Q: The target is a nuclear transport factor 2 family protein from Rhabdothermincola, possibly a single domain of it: MSGPDALARRAAQRYVDAVNDADGERLLALFDEHATLLHPTGRYEGHASIRRFYEEIVFAGRARLRPGRLVAEDRTAMLEFFATSPLADADAAPLRTLDVFTVDGNGAITELVVYYL

The starting nanobody, numbered sequentially along its chain, is: QVQLQESGGGLVQTGGSLRLSCKASGRTLSLIFMAWSRQAPGKQREFVASISMIFGITYYSGSVKGRFTVSRDNAKETVYLQMNDLKPEDSAVYYCAATTGIDGYENVEDYDYWGRGTQVTVSS

Predicted structure:
């Protein structure tokens, strides 16, 4: 097991799995209680706000994340996603994002920043 | 923060088609939903169709389902309403609306941003 970059890498990988499984409880367990999601649509602070975003938008949209490049150093992981929905029109472009995960010493996500490409 | 401008309205015969466009400008990446509403003279404004901006998921009122299609061009930040098999009952001012609210699937009339509207008139 490597050091803090392994914690950040694992958090990013577990995030993808939890979203693709539509497992809201497992997803929230990855976040620190006071974590912040910085998304182009807004700032979502704490478990209640983050839960609502994922349930109302991501899970309701039946999002499917296809991960791309993953780079981790120290307590930061940067992961590319290509997100789609089977509910979208067939010609809807995949949403391409860069997600930046910051974890604490226990590997809990304290901040997730999402950039659209 | 966001400005909306509709276009594409006009006069069309029953059974015809029109395509409306709504161009969004400003801080458009913050938008979660965009939608179309319409208002006929003397009537309340009513929901027509909406689209989620993150995944492009569409919702329709029962009166237009199967005849109208909402879509989005993310590159231009434009939402379209393709209206087919038009009926005189579809005559109204059509408004584009948008929101940053997560709960915007059904409460379009509470959306944050509204365009000026474009007239659609369907003749017999």
């Amino acid at each position: 097991m490597s050091g803090p970059d392994a914690l950040a890498r694992r958090a990013a990988q577990r995030y993808v799995d939890a979203v693709n499984d539509a497992d809201g409880e497992r997803l929230l367990a990855l976040f620190d209680e006071h974590a912040t999601l910085l998304h182009p649509t807004g700032r979502y602070e704490g478990h209640a706000s983050i839960r609502r975003f994922y349930e109302e938008i991501v899970f309701a949209g039946r999002a499917r994340l296809r991960p791309g490049r993953l780079v981790a150093e120290d307590r930061t992981a940067m992961l590319e996603f290509f997100a789609t929905s089977p509910l979208a029109d067939a010609d809807a472009a995949p949403l391409r994002t860069l997600d930046v995960f910051t974890v604490d010493g226990n590997g809990a996500i304290t901040e997730l920043v999402v950039y659209y490409l | 923060q966001v400005q909306l401008q509709e276009s594409g309205g006009g006069l069309v015969q029953t059974g015809g088609s029109l395509r409306l466009s709504c161009k969004a400008s400003g801080r458009t990446l913050s938008l979660i939903f965009m939608a179309w509403s319409r208002q006929a003279p003397g009537k309340q404004r009513e929901f027509v169709a909406s689209i989620s901006m993150i995944f492009g998921i569409t919702y329709y009122s029962g009166s237009v389902k199967g005849r109208f299609t909402v879509s989005r061009d993310n590159a231009k930040e434009t939402v379209y309403l393709q209206m087919n098999d038009l009926k005189p009952e579809d005559s109204a001012v059509y408004y584009c609306a948008a929101t940053t609210g997560i709960d915007g699937y059904e409460n379009v009339e509470d959306y944050d941003y509204w365009g000026r509207g474009t007239q659609v008139t369907v003749s017999s």

A: Every structure and binding outcome here comes from prediction, not measurement.

Q: How does the nanobody fare with I32→L + D103→H? Its I32, in CDR1, lies against target T41 and I57, while D103, in CDR3, forms a salt bridge with target R52.

A: The mutant ranks worse, so the starting design remains the reference, the best design so far. It has no reliable pose from which to read contacts. Histidine lacks the negative charge that pairs with arginine, and leucine branches differently from isoleucine; either substitution could be responsible.

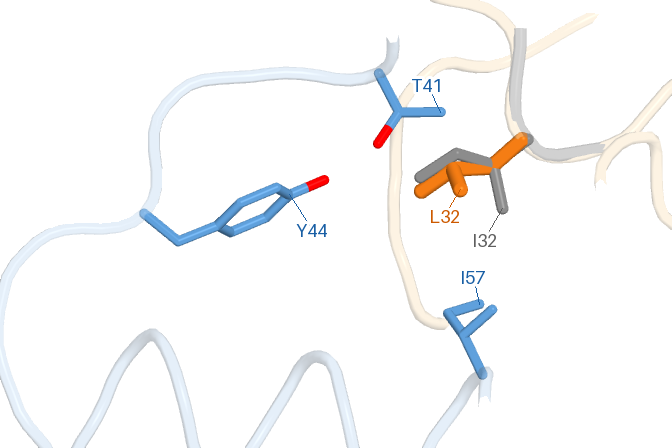
I32→L near target T41, Y44 and I57, with the old side chain gray, the new one orange and target residues blue. Each close-up shows one of several predicted models, with close polar atoms joined by dashes; a bond that most other predictions lack is treated as absent in the text.

Q: What about F55→T + I57→M in CDR2? Binder F55 contacts target I57, A63, A83 and S85, and the binder's own I57 touches target G61 and L87.

A: Predicted binding is greatly reduced, and the nanobody's placement becomes uncertain. Threonine probably covers too little of the largely nonpolar patch under the phenyl ring, although the more flexible methionine may contribute too.

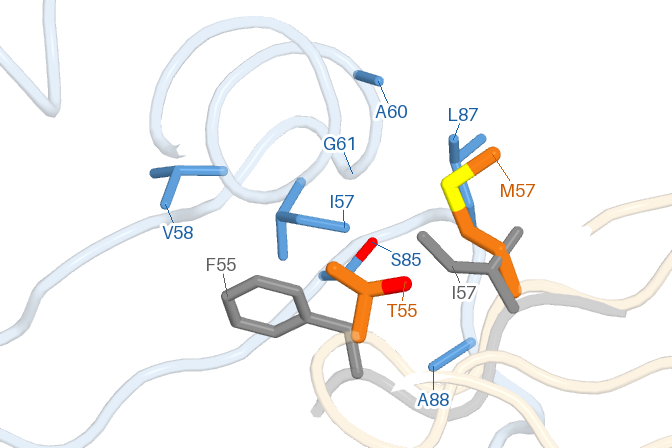
F55→T + I57→M, laid onto the reference's pose, near target I57, G61, S85 and L87.

Q: What happens with D103→S alone, at the salt bridge to target R52?

A: This substitution is predicted to be damaging, and no dependable pose emerges. Serine can form hydrogen bonds but is shorter and uncharged, which suggests that polarity alone cannot replace the aspartate.

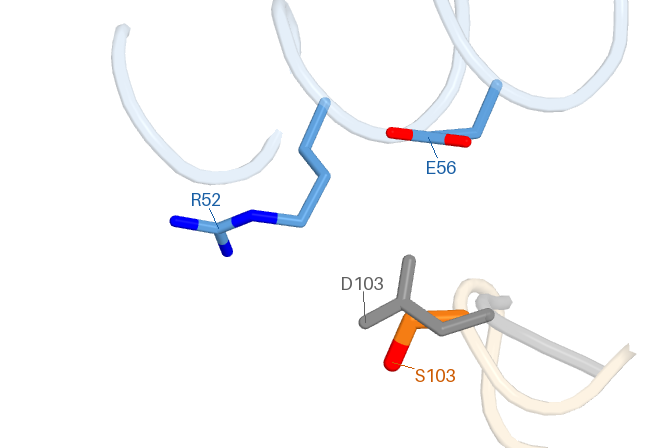
D103→S beside target R52 and E56.

Q: Take I32→Y + F55→W. Binder I32 meets target T41 and I57, and F55 covers the patch around target A63 and A83.

A: It ranks below the reference, with the binding geometry unresolved. Both side chains grow, so crowding is plausible, but it cannot be assigned to one position.

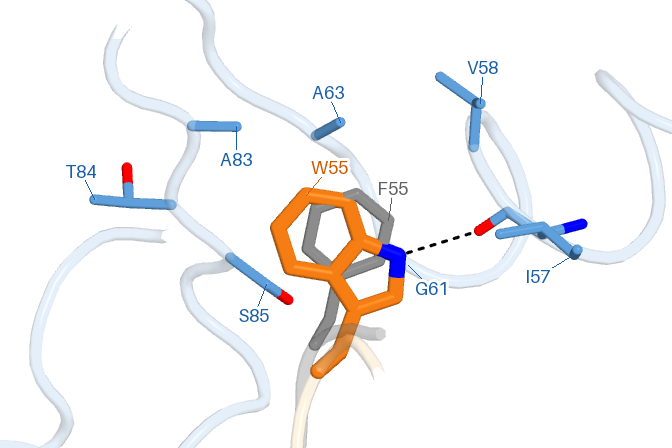
F55→W among target I57, A63, A83 and S85.

Q: Y105 in CDR3 only grazes target E56. What does Y105→S do?

A: Predicted binding is essentially unchanged, and the substitution is not carried forward. Serine makes no consistent contact, so the tyrosine ring seems dispensable. Elsewhere, binder I57 gains a contact with target A88, and D103 loses its salt bridge to target R52. The gain may offset the loss, or the bridge may be only part of what aspartate provides.

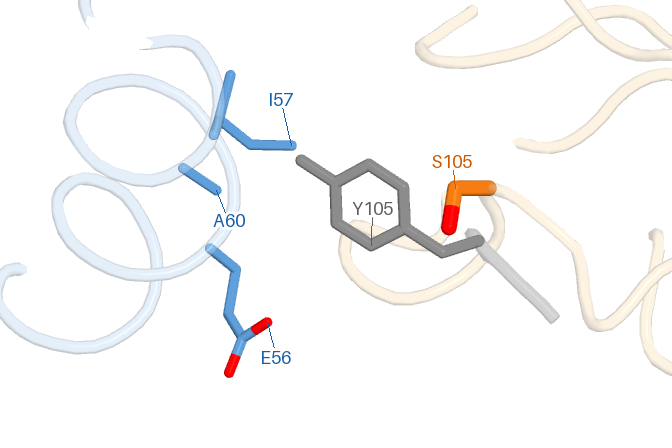
Y105→S near target E56, I57 and A60.

Q: And I57→V + D103→P? Binder I57 rests against target G61 and L87, and D103 pairs with target R52.

A: The pair is predicted to be damaging, leaving the contacts unclear. Valine shortens the reach toward the target, while proline removes the charge and constrains the CDR3 backbone. Since D103→S ranks worse by itself, losing aspartate could be explanation enough.

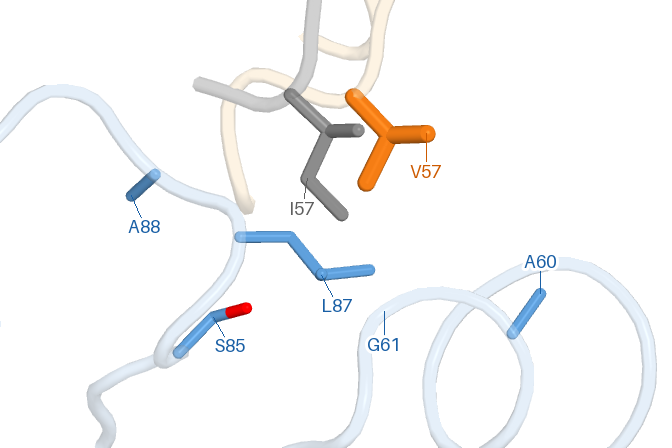
Binder I57→V near target G61, S85, L87 and A88.

Q: How about S30→N + I57→G? S30 in CDR1 brushes target P40 and T41, while binder I57 leans on target G61 and L87.

A: Predicted binding is reduced, with no well-defined arrangement of the chains. Glycine removes the hydrophobic side chain and loosens the backbone, a likely cost, though an effect of asparagine cannot be excluded.

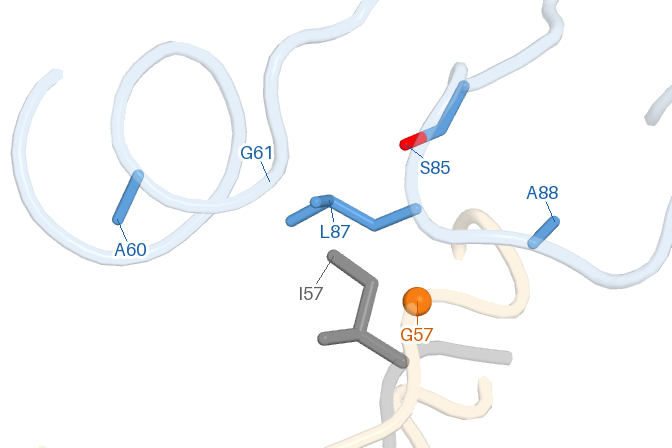
Binder I57→G near target G61, S85, L87 and A88.

Q: Consider I54→F + F55→Y, neighbors in CDR2. I54 contacts target T41, F53 and I57, and F55 contacts target I57, A63, A83 and S85.

A: This mutant ranks worse, and its docking is uncertain. A rigid ring may fit poorly where isoleucine sits, and tyrosine brings a hydroxyl to a mostly nonpolar surface. The pair does not separate these effects.

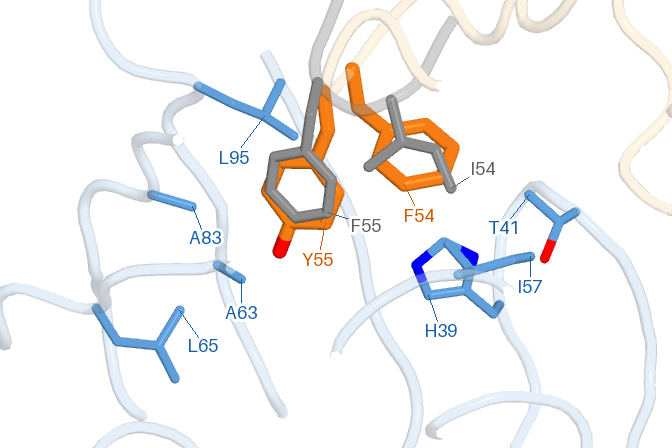
I54→F + F55→Y near target H39, T41, I57, A63 and A83.

Q: What comes of F33→V + D103→P? F33 in CDR1 lies against target I57, and D103 is the partner of target R52.

A: Together they are predicted to be damaging, and no trustworthy pose results. Valine may fall short of the target's isoleucine, but the accompanying loss of aspartate leaves the importance of F33 open.

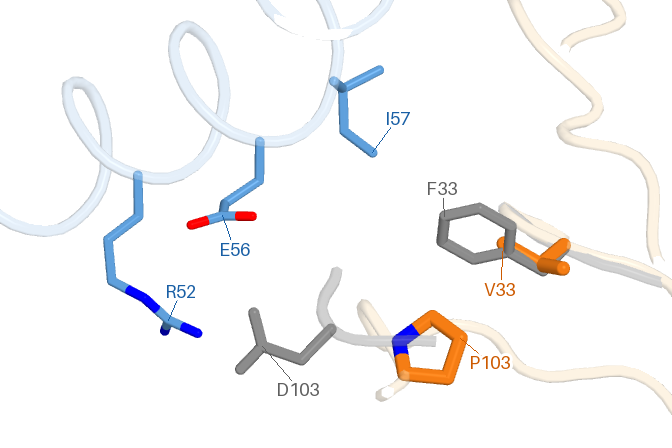
F33→V + D103→P, laid onto the reference's pose, near target R52, E56 and I57.

Q: What does F55→Y do by itself, where the ring meets target I57, A63, A83 and S85?

A: Predicted binding is reduced, and the placement is unreliable. The only addition is a hydroxyl, which may crowd the site or become buried without a hydrogen-bond partner. This substitution could also account for the result with I54→F + F55→Y.

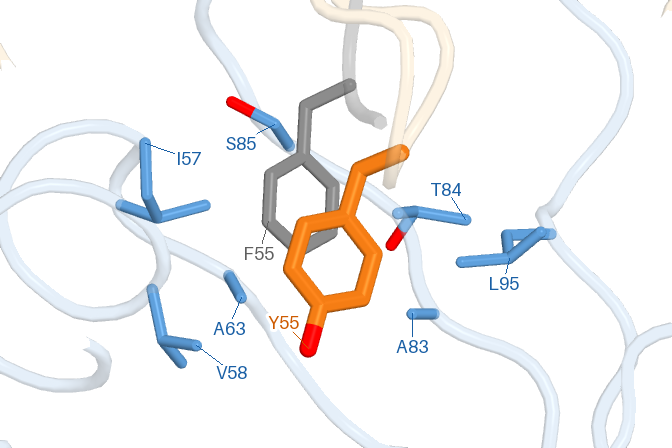
F55→Y among target I57, A63, A83, S85 and L95.

Q: And D103→Y, again opposite target R52?

A: It ranks worse, without a settled pose. An aromatic ring can stack against arginine, but that apparently offers no substitute here. With both small serine and large tyrosine ranking below aspartate, the missing negative charge is a reasonable common explanation.

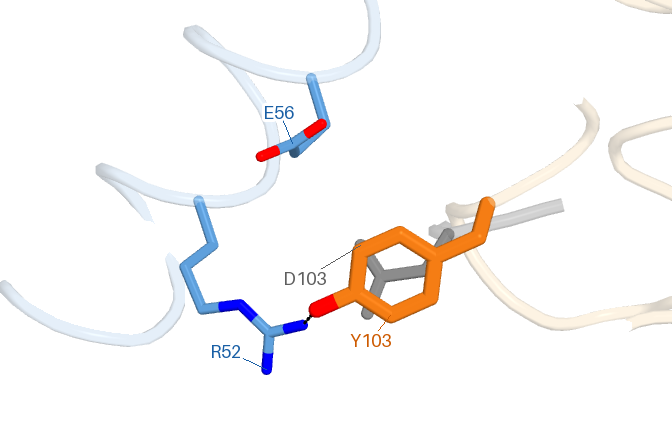
D103→Y beside target R52 and E56.

Q: What about F55→V, at the same patch of target I57, A63, A83 and S85?

A: The mutant ranks far worse, and its contacts cannot be established. Valine is hydrophobic but probably too short to span the patch. Both mutants with a small, branched residue here suffer more than those keeping a ring, which suggests that a broad contact surface matters.

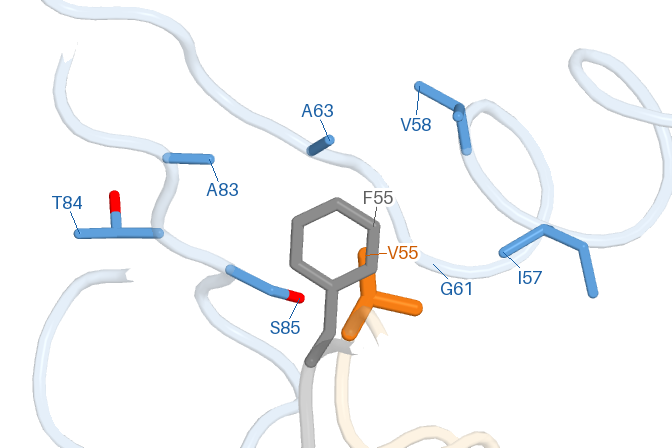
F55→V among target I57, A63, A83 and S85.

Q: How does S30→I + F55→Y compare? Binder S30 skims target P40 and T41, and F55 sits against the patch around target A63 and A83.

A: Predicted binding is reduced, and the pose is again in doubt. F55→Y is already unfavorable alone, so all that can be said of isoleucine at 30 is that it does not rescue the mutant.

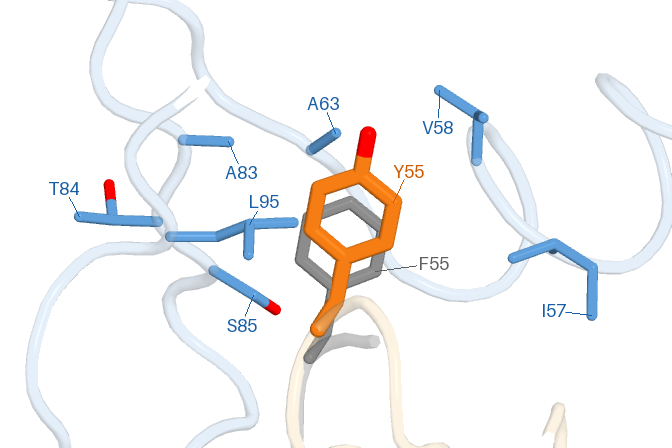
F55→Y near target I57, V58, A63, A83 and S85.

Q: Take S30→Q + I32→Y, both in CDR1. S30 makes only slight contact with target P40 and T41, while I32 meets target T41 and I57.

A: This combination is predicted to be damaging and yields no clear binding mode. Both mutants containing I32→Y rank worse, consistent with limited room near target T41, but each carries another substitution.

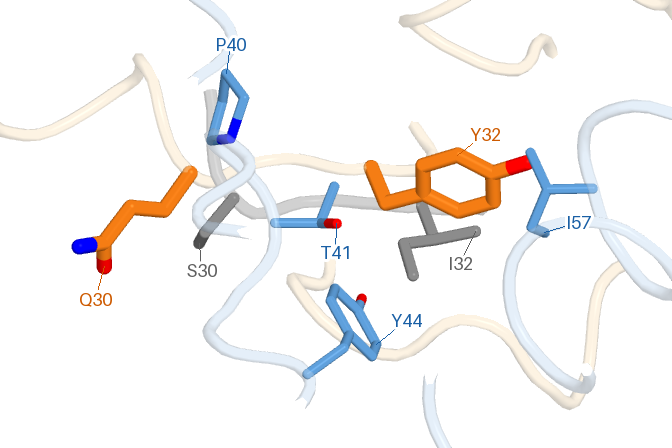
S30→Q + I32→Y near target P40, T41, Y44 and I57.

Q: What happens with F33→N + I54→F? Both of the original binder residues touch target I57, and I54 also reaches target T41 and F53.

A: It ranks worse than the reference, with no firm placement on the target. Asparagine puts a polar amide beside a hydrophobic residue, and phenylalanine adds bulk next to F55. Either could disturb the fit.

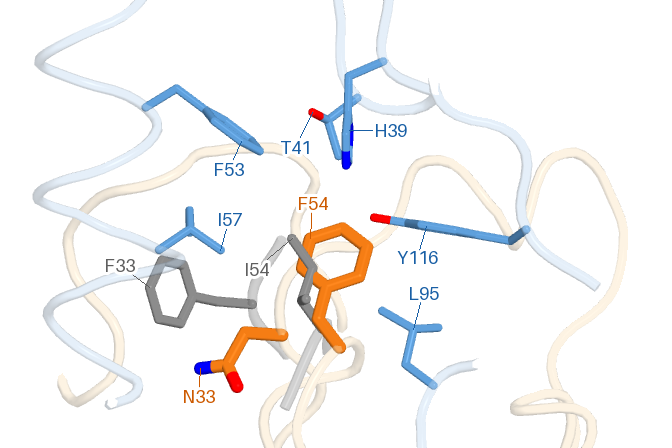
F33→N + I54→F near target T41, F53, I57 and L95.

Q: L29 in CDR1 rests on Y116, in a strand of the target. How does L29→H fare?

A: Predicted binding is reduced, and the new contacts are indeterminate. Histidine is flatter and more polar, so leucine's nonpolar surface probably suits the tyrosine ring better.

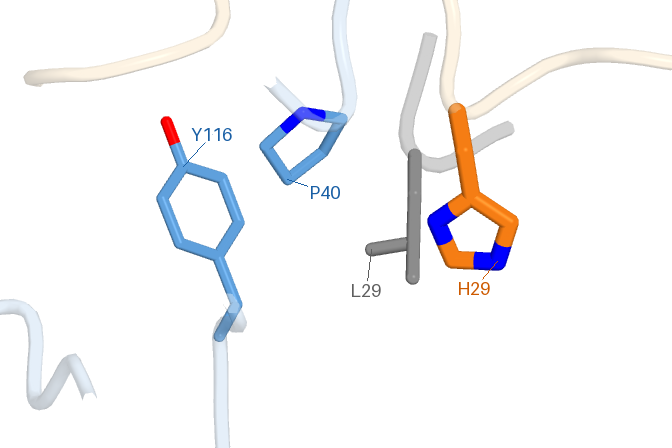
L29→H near target P40 and Y116.

Q: I102 in CDR3 contacts target Y44, F53, E56 and I57. What does I102→L do?

A: The mutant ranks better and becomes the reference. Leucine keeps the contacts with target F53, E56 and I57, and touches R52 in place of Y44. It has the same size as isoleucine but branches farther from the backbone, which may let it lie more comfortably along this target helix.

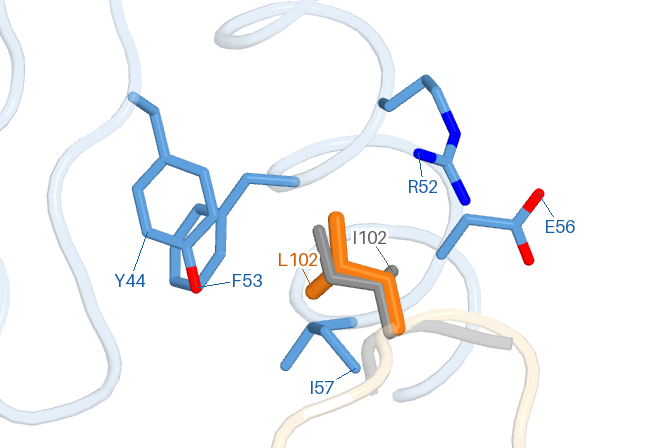
I102→L among target Y44, R52, F53, E56 and I57.

Q: With L102 in place, what about I32→V + S52→N? Binder I32 touches target T41 and I57, while binder S52, in CDR2, has no consistent contact with the target.

A: Predicted binding is greatly improved, and both substitutions are carried forward. V32 retains target T41 but no longer touches I57, N52 also makes no lasting contact, and binder I54 loses target F53. These contacts do not explain the gain. Valine might ease crowding, or asparagine might support the CDR2 conformation, but neither can be credited separately.

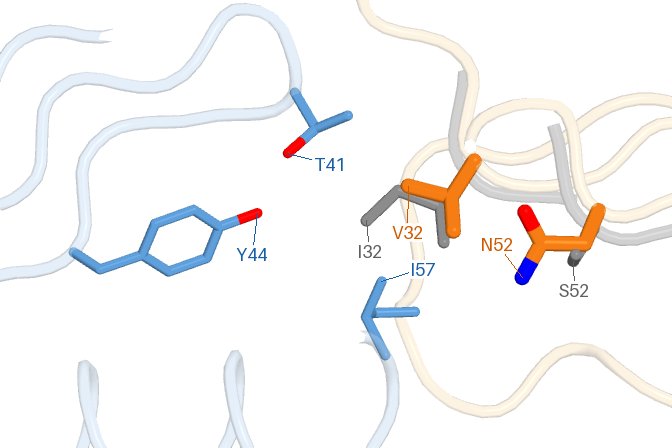
I32→V + S52→N, shown with target T41, Y44 and I57.

Q: Which design is best overall?

A: The one carrying I32→V + S52→N + I102→L, which ranks far better than the start and has a confidently predicted interface. Its sequence is: QVQLQESGGGLVQTGGSLRLSCKASGRTLSLVFMAWSRQAPGKQREFVASINMIFGITYYSGSVKGRFTVSRDNAKETVYLQMNDLKPEDSAVYYCAATTGLDGYENVEDYDYWGRGTQVTVSS

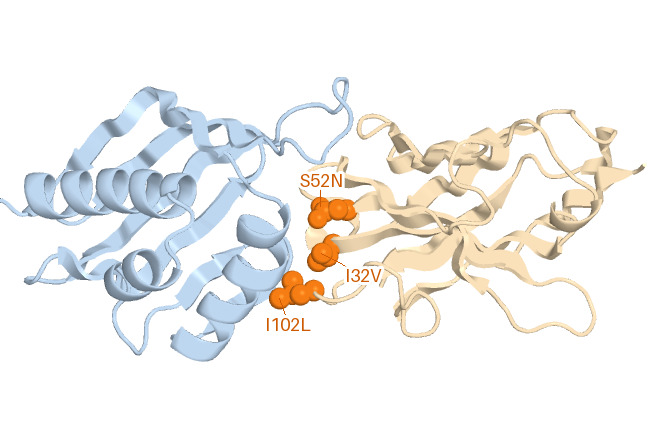
The whole final complex, with the target pale blue, the binder pale orange and side chains that differ from the start as orange spheres.

Q: What does this target want from a binder?

A: The predictions favor a mostly hydrophobic interface around target I57. Binder F55 covers that residue along with target A63, A83 and S85, and phenylalanine is preferred there to both valine and tyrosine. Leucine is favored over isoleucine at binder 102, contacting target Y44, R52, F53, E56 and I57 in the final model. Beside it, aspartate at 103 pairs with target R52, while leucine at binder 29 suits target Y116.

Binder I54 contacts target T41 and I57, and binder I57 contacts target G61, S85, L87 and A88. Keeping these aliphatic is reasonable, though their replacements appear only in pairs. Valine at binder 32, against target T41, is favored together with asparagine at 52, and position 105 tolerates serine.

The predictions argue most strongly against a small side chain at binder 55, and also against a hydroxyl on its ring, a neutral residue at 103 and histidine at 29. More tentatively, they discourage aromatic bulk at 32 and 54.